# Substitutions in a nanobody against ArsR1

The target is the arsenic resistance transcriptional regulator ArsR1 from Fundidesulfovibrio.

Target sequence: MKSFPSLFKALSDETRLRIVHLLADGELCVCDLTHALEMPQSTISRHLAHLKNAGLVSDRRHKTWAFYRLADDAPPLAREIVDTLTRHMKTVEPARKDLAALGKYRCCPDRNCEQPPKRGGRS

Starting nanobody, numbered sequentially like the target: DVQLVESGGGLVHPGGSLRLSCAASGRTSIIFAMGWFRQAPGKDREFVAAITRNHGNTYYADSVQGRFTISRDNDKNSVYLQMNSLKPEDTAVYYCAALTSYRFTTDAEEYNYWGRGTQVTVSS

The two are predicted to dock like this:
């Protein structure tokens, strides 16, 4: 039994549950998560490190962006627990509001993505 | 340990519509996304559309954007492809496919489970 306690420890935090819920449909950058969860980047990064150390998320870099996703090589139990959690969290606050916020705004790693203009008219 | 069964193919005139269905069974909890690929005679399989299991994000090939709509049922074990404004170049065998990786891709080689295919023919 490789790390069942560390799996449950990683998921025993509201912020980490919200992160896992948002990652359920694919990769997000740290900026996406800070926007959707309305939390500082340093807080999000610390929780992502916890999840990565527990084997629940993996990351990659593209230019200056770090992208995170649920880990494909997570143990079967972890994958099934995450699937069950995300199904039950869809209608629970704050997870429902997190998902809605993500759908409204996404950071873009390349110039081809849509991003809200900043004050002053830059795109 | 996932089985996919397609239905709804057939023959239509250009401009017509068809609705394809795919039902998944078995260990469906490992599915990240389900979707459709198609293969015309003598060509490689090409991505058509996909929908993610958990939050329902959708992806479409450029050639079908605006004409095809992918959807799913509430229990997420079935997906549907509504094909409108069909053209002769849409003629192909359509395959349901399931992706278990959390990183979305349109590369057919990365999809883990496949249906047997259903023929769609659009005759001019």
């Amino acid at each position: 039994m490789k790390s069942f306690p560390s799996l449950f420890k990683a998921l025993s935090d509201e912020t980490r549950l919200r992160i896992v819920h948002l990652l359920a449909d694919g990769e997000l950058c740290v900026c996406d998560l800070t926007h959707a969860l309305e939390m500082p980047q340093s807080t999000i990064s610390r929780h992502l490190a916890h999840l990565k150390n527990a084997g629940l998320v993996s990351d990659r870099r593209h230019k200056t962006w770090a992208f995170y996703r649920l880990a494909d090589d997570a143990p079967p139990l972890a994958r099934e627990i995450v699937d069950t959690l995300t199904r039950h969290m869809k209608t629970v606050e704050p997870a429902r509001k997190d998902l809605a916020a993500l759908g409204k705004y996404r950071c873009c790693p390349d110039r081809n993505c849509e991003q809200p203009p900043k004050r002053g008219g830059r795109s | 340990d996932v089985q996919l069964v397609e239905s709804g193919g057939g023959l239509v005139h250009p401009g017509g519509s068809l609705r394809l269905s795919c039902a998944a069974s078995g260990r469906t909890s490992i599915i990240f996304a389900m979707g459709w690929f198609r293969q015309a005679p003598g060509k490689d399989r090409e991505f058509v559309a996909a929908i993610t299991r958990n939050h329902g994000n959708t992806y479409y090939a450029d050639s079908v954007q605006g004409r095809f709509t992918i959807s799913r049922d509430n229990d997420k074990n079935s997906v549907y492809l509504q094909m409108n404004s069909l053209k002769p170049e849409d003629t192909a065998v359509y395959y349901c496919a399931a992706l278990t990786s959390y990183r979305f891709t349109t590369d057919a080689e990365e999809y883990n489970y496949w249906g047997r295919g259903t023929q769609v023919t659009v005759s001019s």

Every structure and effect on binding here comes from computational prediction, not measurement.

## Asp57 and Ala101

Judged against the starting design, our template, aspartate in place of Asn57 with alanine in place of Ser101 confers greatly diminished predicted binding. In CDR2, Asp57 gains salt bridges to target Arg119 and Arg122 but sits near the like-charged target Asp25. In CDR3, Ala101 loses serine's hydrogen bond to target Asp72. Either cost might outweigh the bridges.

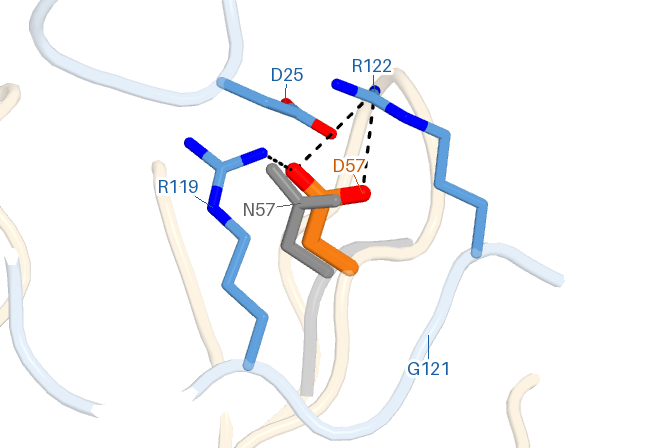
Aspartate replaces Asn57 near target Asp25, Arg119 and Arg122, with old side chains gray, new orange and target residues blue. Each close-up shows one of several predicted models, with close polar atoms joined by dashes; a bond that most other predictions lack is treated as absent in the text.

## Tyr30 and Phe59

Next come tyrosine in place of Ile30 and phenylalanine in place of Tyr59: predicted binding holds. In CDR1, Tyr30 keeps the backbone hydrogen bond to target Arg79 and adds packing there and on target Pro76, to no evident benefit. Phe59 only grazes the target's tail.

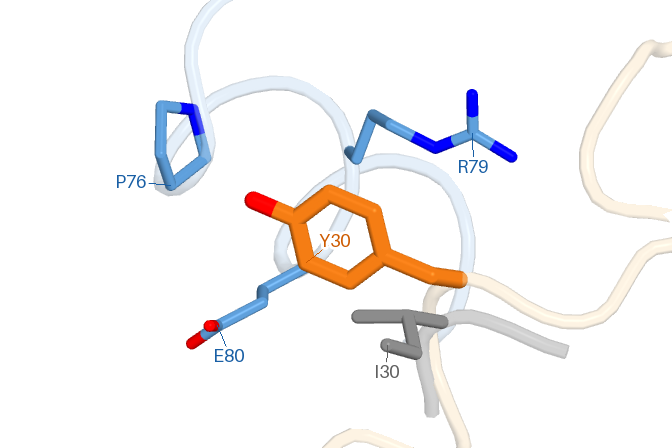
Tyrosine replaces Ile30 near target Pro76, Arg79 and Glu80.

## Tyr30 and Tyr100

With tyrosine in place of both Ile30 and Thr100, we'd expect binding on par with the template's. Tyr30 now also hydrogen-bonds to target Glu80, while Tyr100 merely preserves threonine's backbone bond to target Arg79.

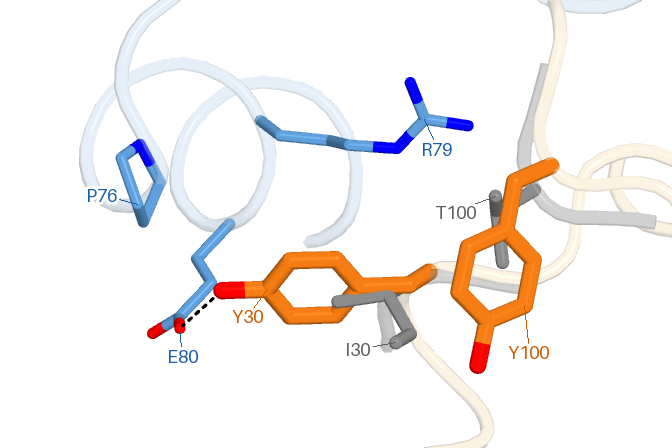
Tyrosines replace Ile30 and Thr100 near target Pro76, Arg79 and Glu80.

## Tyr53 and Tyr100

For tyrosine in place of both Arg53 and Thr100, the model predicts impaired binding. Tyr100 adds packing on target Arg79, but neutral Tyr53 gives up the salt bridge to target Asp83 and finds no steady partner. That is the likelier cost.

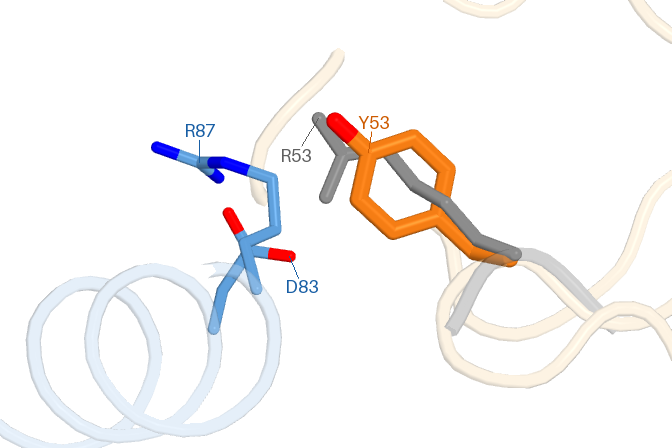
Tyrosine replaces Arg53 near target Asp83 and Arg87.

## Phe29 and Asn32

With phenylalanine in place of Ser29 and asparagine in place of Phe32, the complex is predicted to form less readily. Position 29 moves its packing from target Asp83 to Arg79 and Glu80. The small, polar Asn32 loses the ring's packing on target Asp25 and Gly26, perhaps leaving that loop poorly covered.

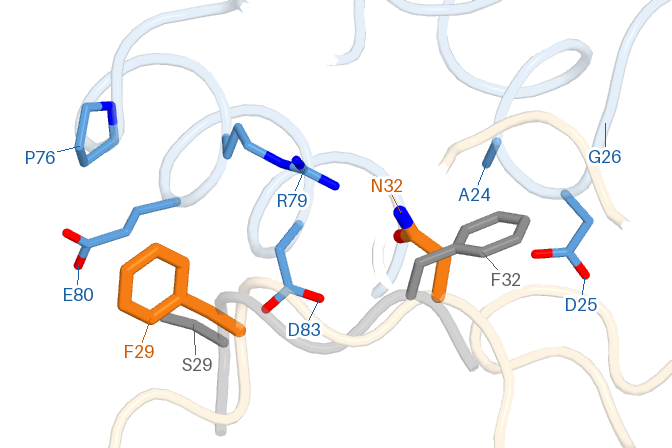
Phenylalanine replaces Ser29 and asparagine replaces Phe32 near target Asp25, Gly26, Arg79 and Glu80.

## Tyr30 and Tyr103

Against the template, tyrosine in place of both Ile30 and Arg103 sharply diminishes predicted binding. Arg103 normally packs on target Arg60 and Arg69 and forms a salt bridge with target Glu27. This candidate cannot be placed reliably, so its contacts are unknown. Since Tyr30 is tolerated elsewhere, suspicion falls on losing the arginine.

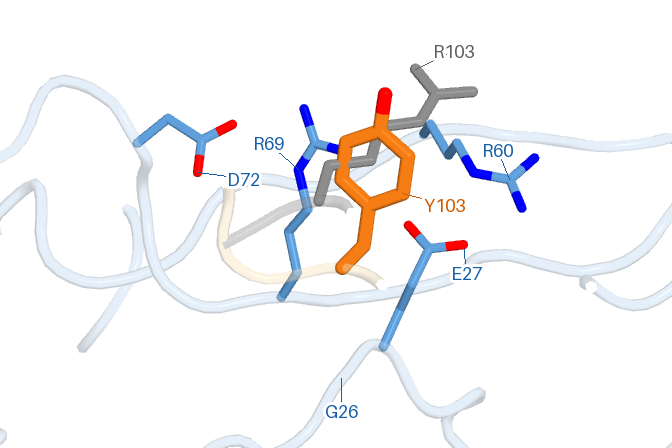
Tyrosine replaces Arg103 near target Glu27, Arg60 and Arg69.

## Val52 and Thr54

Now consider valine in place of Thr52 and threonine in place of Asn54: predicted binding worsens. Valine lacks the hydroxyl that bonds to target Asp25. Thr54 still touches target Ala24 but loses hydrogen bonds to target Asp25, Thr86 and Lys90, and the binder's Gly56 releases Asp25 too. CDR2 seems to need this polar network.

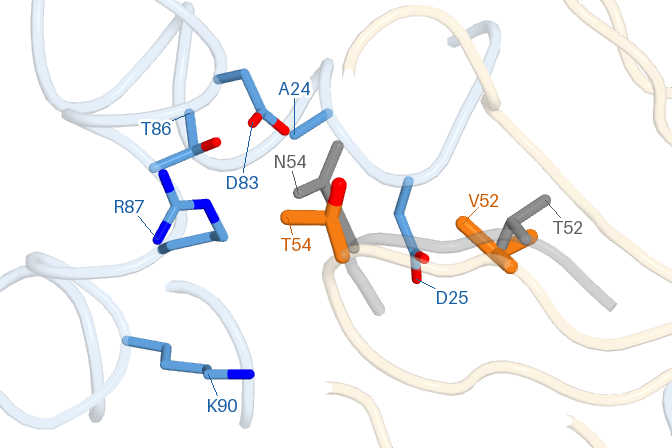
Valine replaces Thr52 and threonine replaces Asn54 near target Ala24, Asp25, Thr86 and Lys90.

## Asp100 and Leu103

With aspartate in place of Thr100 and leucine in place of Arg103, we'd expect much weaker binding. Asp100 keeps the backbone bond to target Arg79 without gaining a salt bridge. Leu103 touches only target Arg69, losing Glu27 and Arg60. Arginine's reach and charge may matter, despite its positive neighbors.

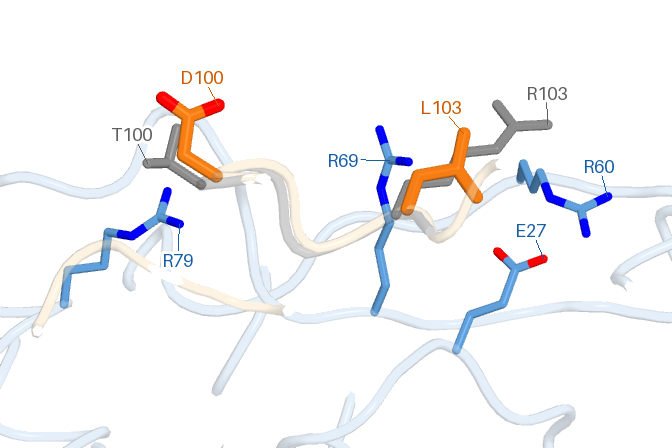
Aspartate replaces Thr100 and leucine replaces Arg103 near target Glu27, Arg69 and Arg79.

## His54 and Phe59

For histidine in place of Asn54 and phenylalanine in place of Tyr59, the model predicts improved binding. His54 keeps the backbone bonds to target Asp25 and Lys90, trades a hydrogen bond with target Thr86 for one with Asp83, and packs on both. Phe59 again only brushes the tail, so the polar ring is the likelier contributor. Both substitutions enter the template.

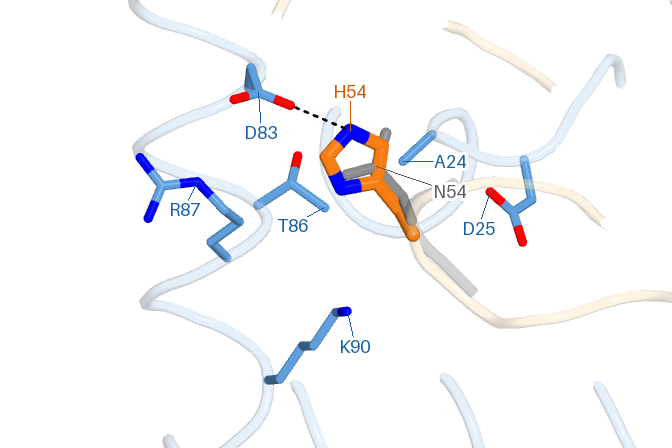
Histidine replaces Asn54 near target Asp25, Asp83, Thr86 and Lys90.

## Glu53 and Ile100

With glutamate in place of Arg53 and isoleucine in place of Thr100, the complex is predicted to form less readily. The reversed charge pairs with target Arg87 and abandons target Asp83, while Ile100 keeps the backbone bond to target Arg79. As with Tyr53, losing Asp83 appears costly.

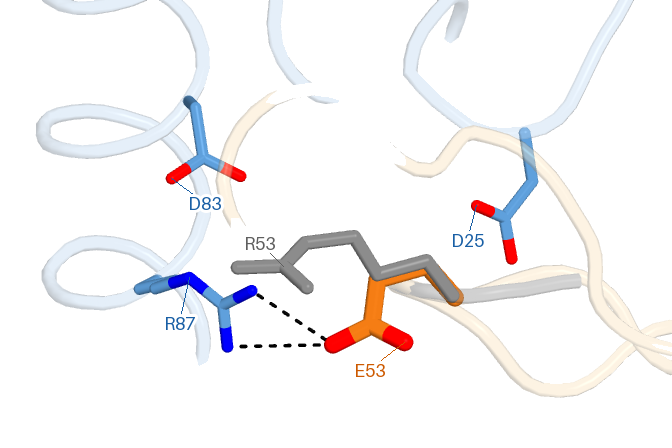
Glutamate replaces Arg53 near target Asp83 and Arg87.

## Tyr57 and Tyr100

Judged against the template, tyrosine in place of both Asn57 and Thr100 confers improved predicted binding. Tyr57 keeps asparagine's packing on target Arg119 and also reaches target Asp25, without aspartate's repulsion. Tyr100 now packs on target Asp72 and Arg79 and hydrogen-bonds to Asp72's backbone. Either ring could contribute, and both carry forward.

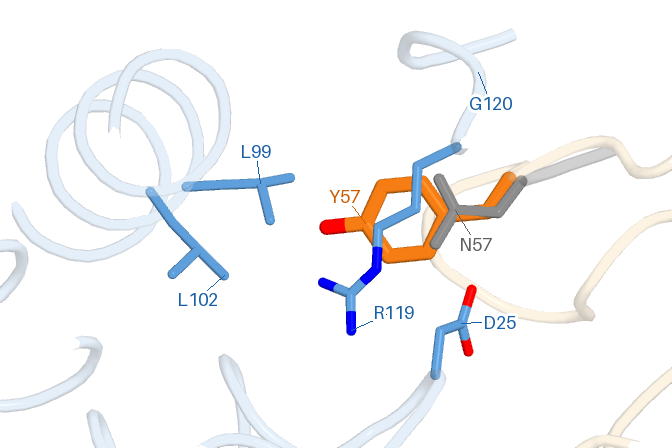
Tyrosine replaces Asn57 near target Asp25 and Arg119.

## Tyr30 and Thr31

Here we have tyrosine in place of Ile30 and threonine in place of Ile31: predicted binding improves. Tyr30 packs on target Arg79 but loses the backbone bond, and Thr31 gives up isoleucine's faint touch there. The gain may be indirect, since the binder's Ser29 and Tyr102 now hydrogen-bond to Arg79, and its Arg27 pairs with target Glu80. Both substitutions join the template.

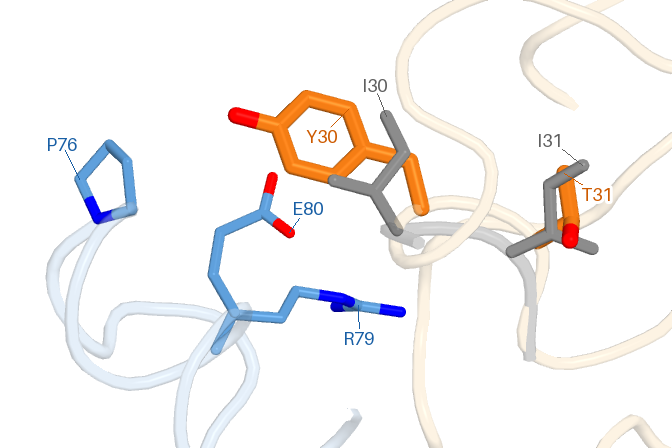
Tyrosine replaces Ile30 and threonine replaces Ile31 near target Arg79 and Glu80.

## Trp100 and Phe102

With tryptophan in place of Tyr100 and phenylalanine in place of Tyr102, we'd expect binding to match the template's. Both lose side-chain hydrogen bonds, yet Trp100 still packs on target Asp72, and Phe102 on target Leu70, Ala71 and Arg79. The rings apparently matter more than the hydroxyls.

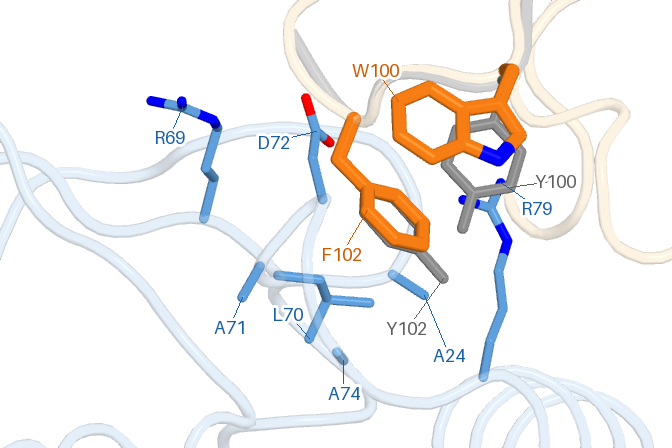
Tryptophan replaces Tyr100 and phenylalanine replaces Tyr102 near target Leu70, Asp72 and Arg79.

## Tyr27 and Phe100

For tyrosine in place of Arg27 and phenylalanine in place of Tyr100, the model predicts impaired binding. The salt bridge to target Glu80 becomes a hydrogen bond. Phe100, unlike tryptophan, loses target Asp72 altogether, and the binder's Ser29 loses its bonds to target Arg79 and Glu80. Either substitution could be responsible.

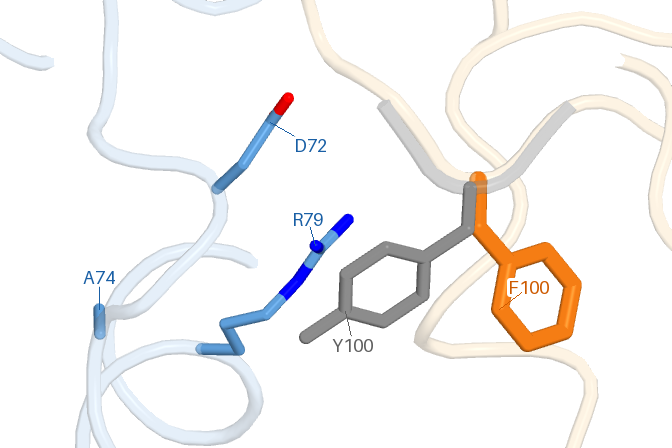
Phenylalanine replaces Tyr100 near target Asp72 and Arg79.

## Phe27 and Asn101

With phenylalanine in place of Arg27 and asparagine in place of Ser101, the complex is predicted to form less readily. Phe27 and the binder's Ser29 both let go of target Glu80. Asn101 rests on target Asp72 without serine's hydrogen bond, which Ala101 also lacks, suggesting that a small hydroxyl fits best.

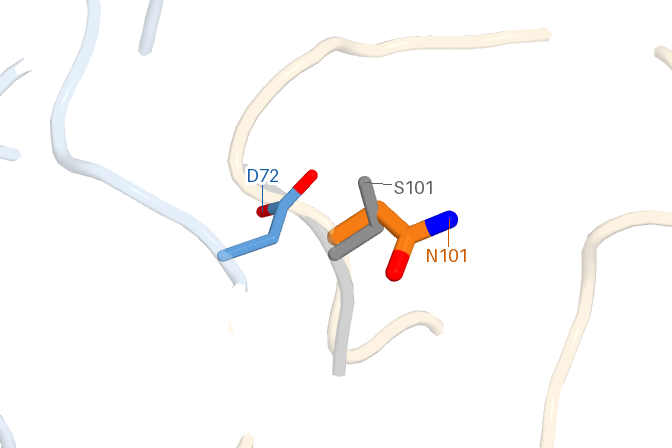
Asparagine replaces Ser101 near target Asp72.

## Trp59 and Ile102

Against the template, tryptophan in place of Phe59 with isoleucine in place of Tyr102 greatly diminishes predicted binding. Trp59 loses the packing Phe59 now makes on target Arg119. Ile102 still touches target Leu70 but loses Arg79 and the backbone bond to target Asp72. The whole binder shifts, perhaps for want of that flat ring.

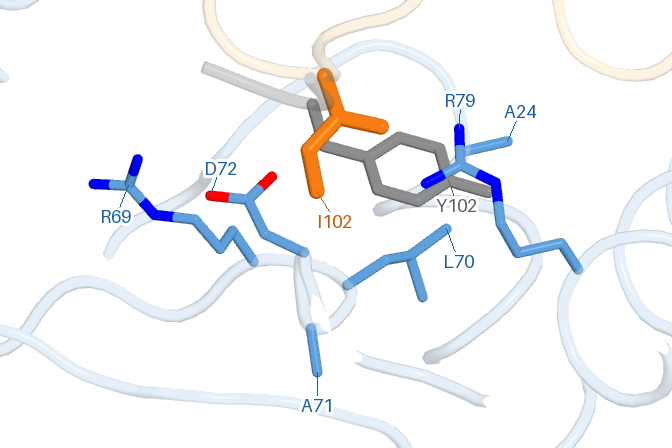
Isoleucine replaces Tyr102 near target Leu70, Asp72 and Arg79.

## Ile59 and Ser102

We turn to isoleucine in place of Phe59 and serine in place of Tyr102: predicted binding worsens sharply. Ile59 also loses target Arg119. Ser102 hydrogen-bonds to target Leu70 and Asp72 but forfeits the ring's packing, and CDR1 releases target Glu80. Polar bonds seem a poor exchange for packing, though position 59 may share the blame.

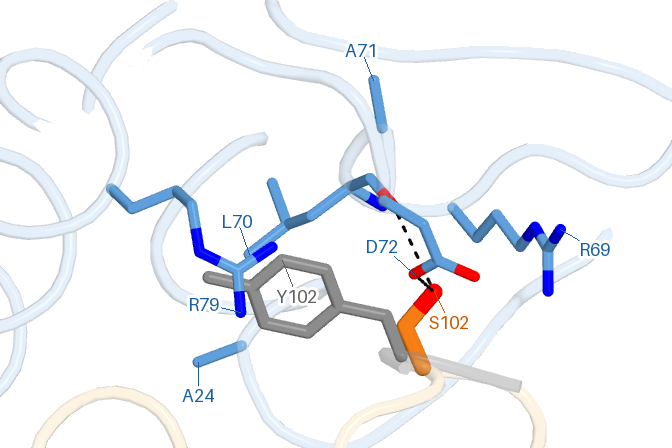
Serine replaces Tyr102 near target Leu70, Asp72 and Arg79.

## Asn27 and Asn29

With asparagine in place of both Arg27 and Ser29, we'd expect binding on par with the template's. Both lose target Glu80, while Asn29 keeps the backbone bond to target Arg79 and packing on target Asp83. Glu80 thus looks dispensable, although the binder's Arg103 regains its salt bridge to target Glu27 and may compensate.

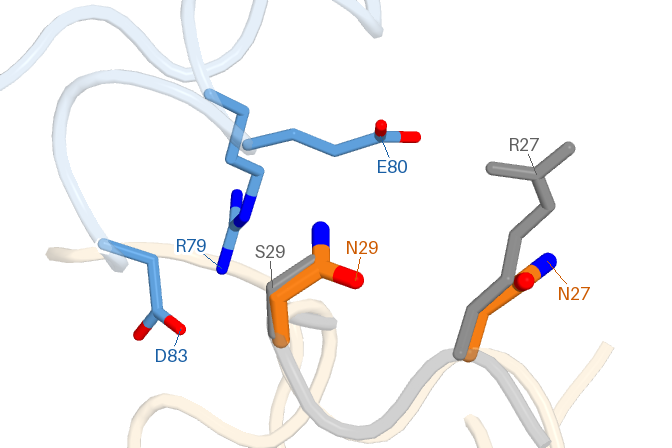
Asparagines replace Arg27 and Ser29 near target Arg79, Glu80 and Asp83.

## What this target wants

The best design carries Tyr30, Thr31, His54, Tyr57, Phe59 and Tyr100. Its interface is confidently modelled, and its predicted binding is far better than the starting nanobody's.

Final sequence: DVQLVESGGGLVHPGGSLRLSCAASGRTSYTFAMGWFRQAPGKDREFVAAITRHHGYTFYADSVQGRFTISRDNDKNSVYLQMNSLKPEDTAVYYCAALYSYRFTTDAEEYNYWGRGTQVTVSS

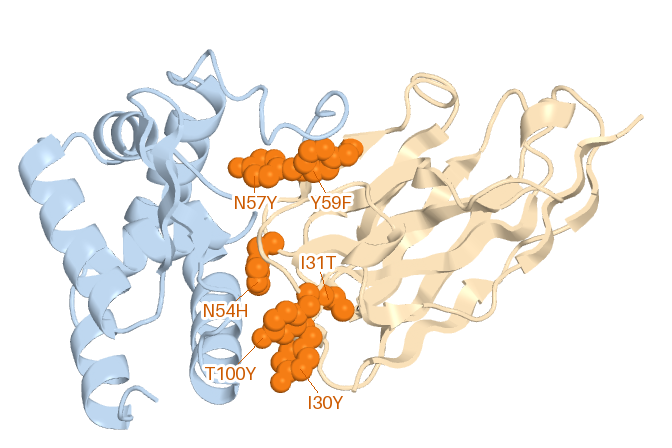
The whole final complex, with target pale blue, binder pale orange and changed side chains as orange spheres.

Around target Asp25, the predictions favor the binder's Thr52 hydroxyl, backbone hydrogen bonds from positions 54 to 56, and aromatic packing from Phe32 and Tyr57. At target Asp83, they favor a positive Arg53 beside the polar ring of His54.

Around target Leu70, Asp72 and Arg79, they favor binder tyrosine or tryptophan at 100, serine at 101, and tyrosine or phenylalanine at 102. Arg103 and Phe59 look worth keeping, while Tyr30 with Thr31 seems to help CDR1 settle against target Arg79.

The predictions disfavor candidates with acids at binder positions 53 or 57, rings at 27, no ring at 32 or 102, or no arginine at 103. Because substitutions come in pairs, each single-position preference remains an inference.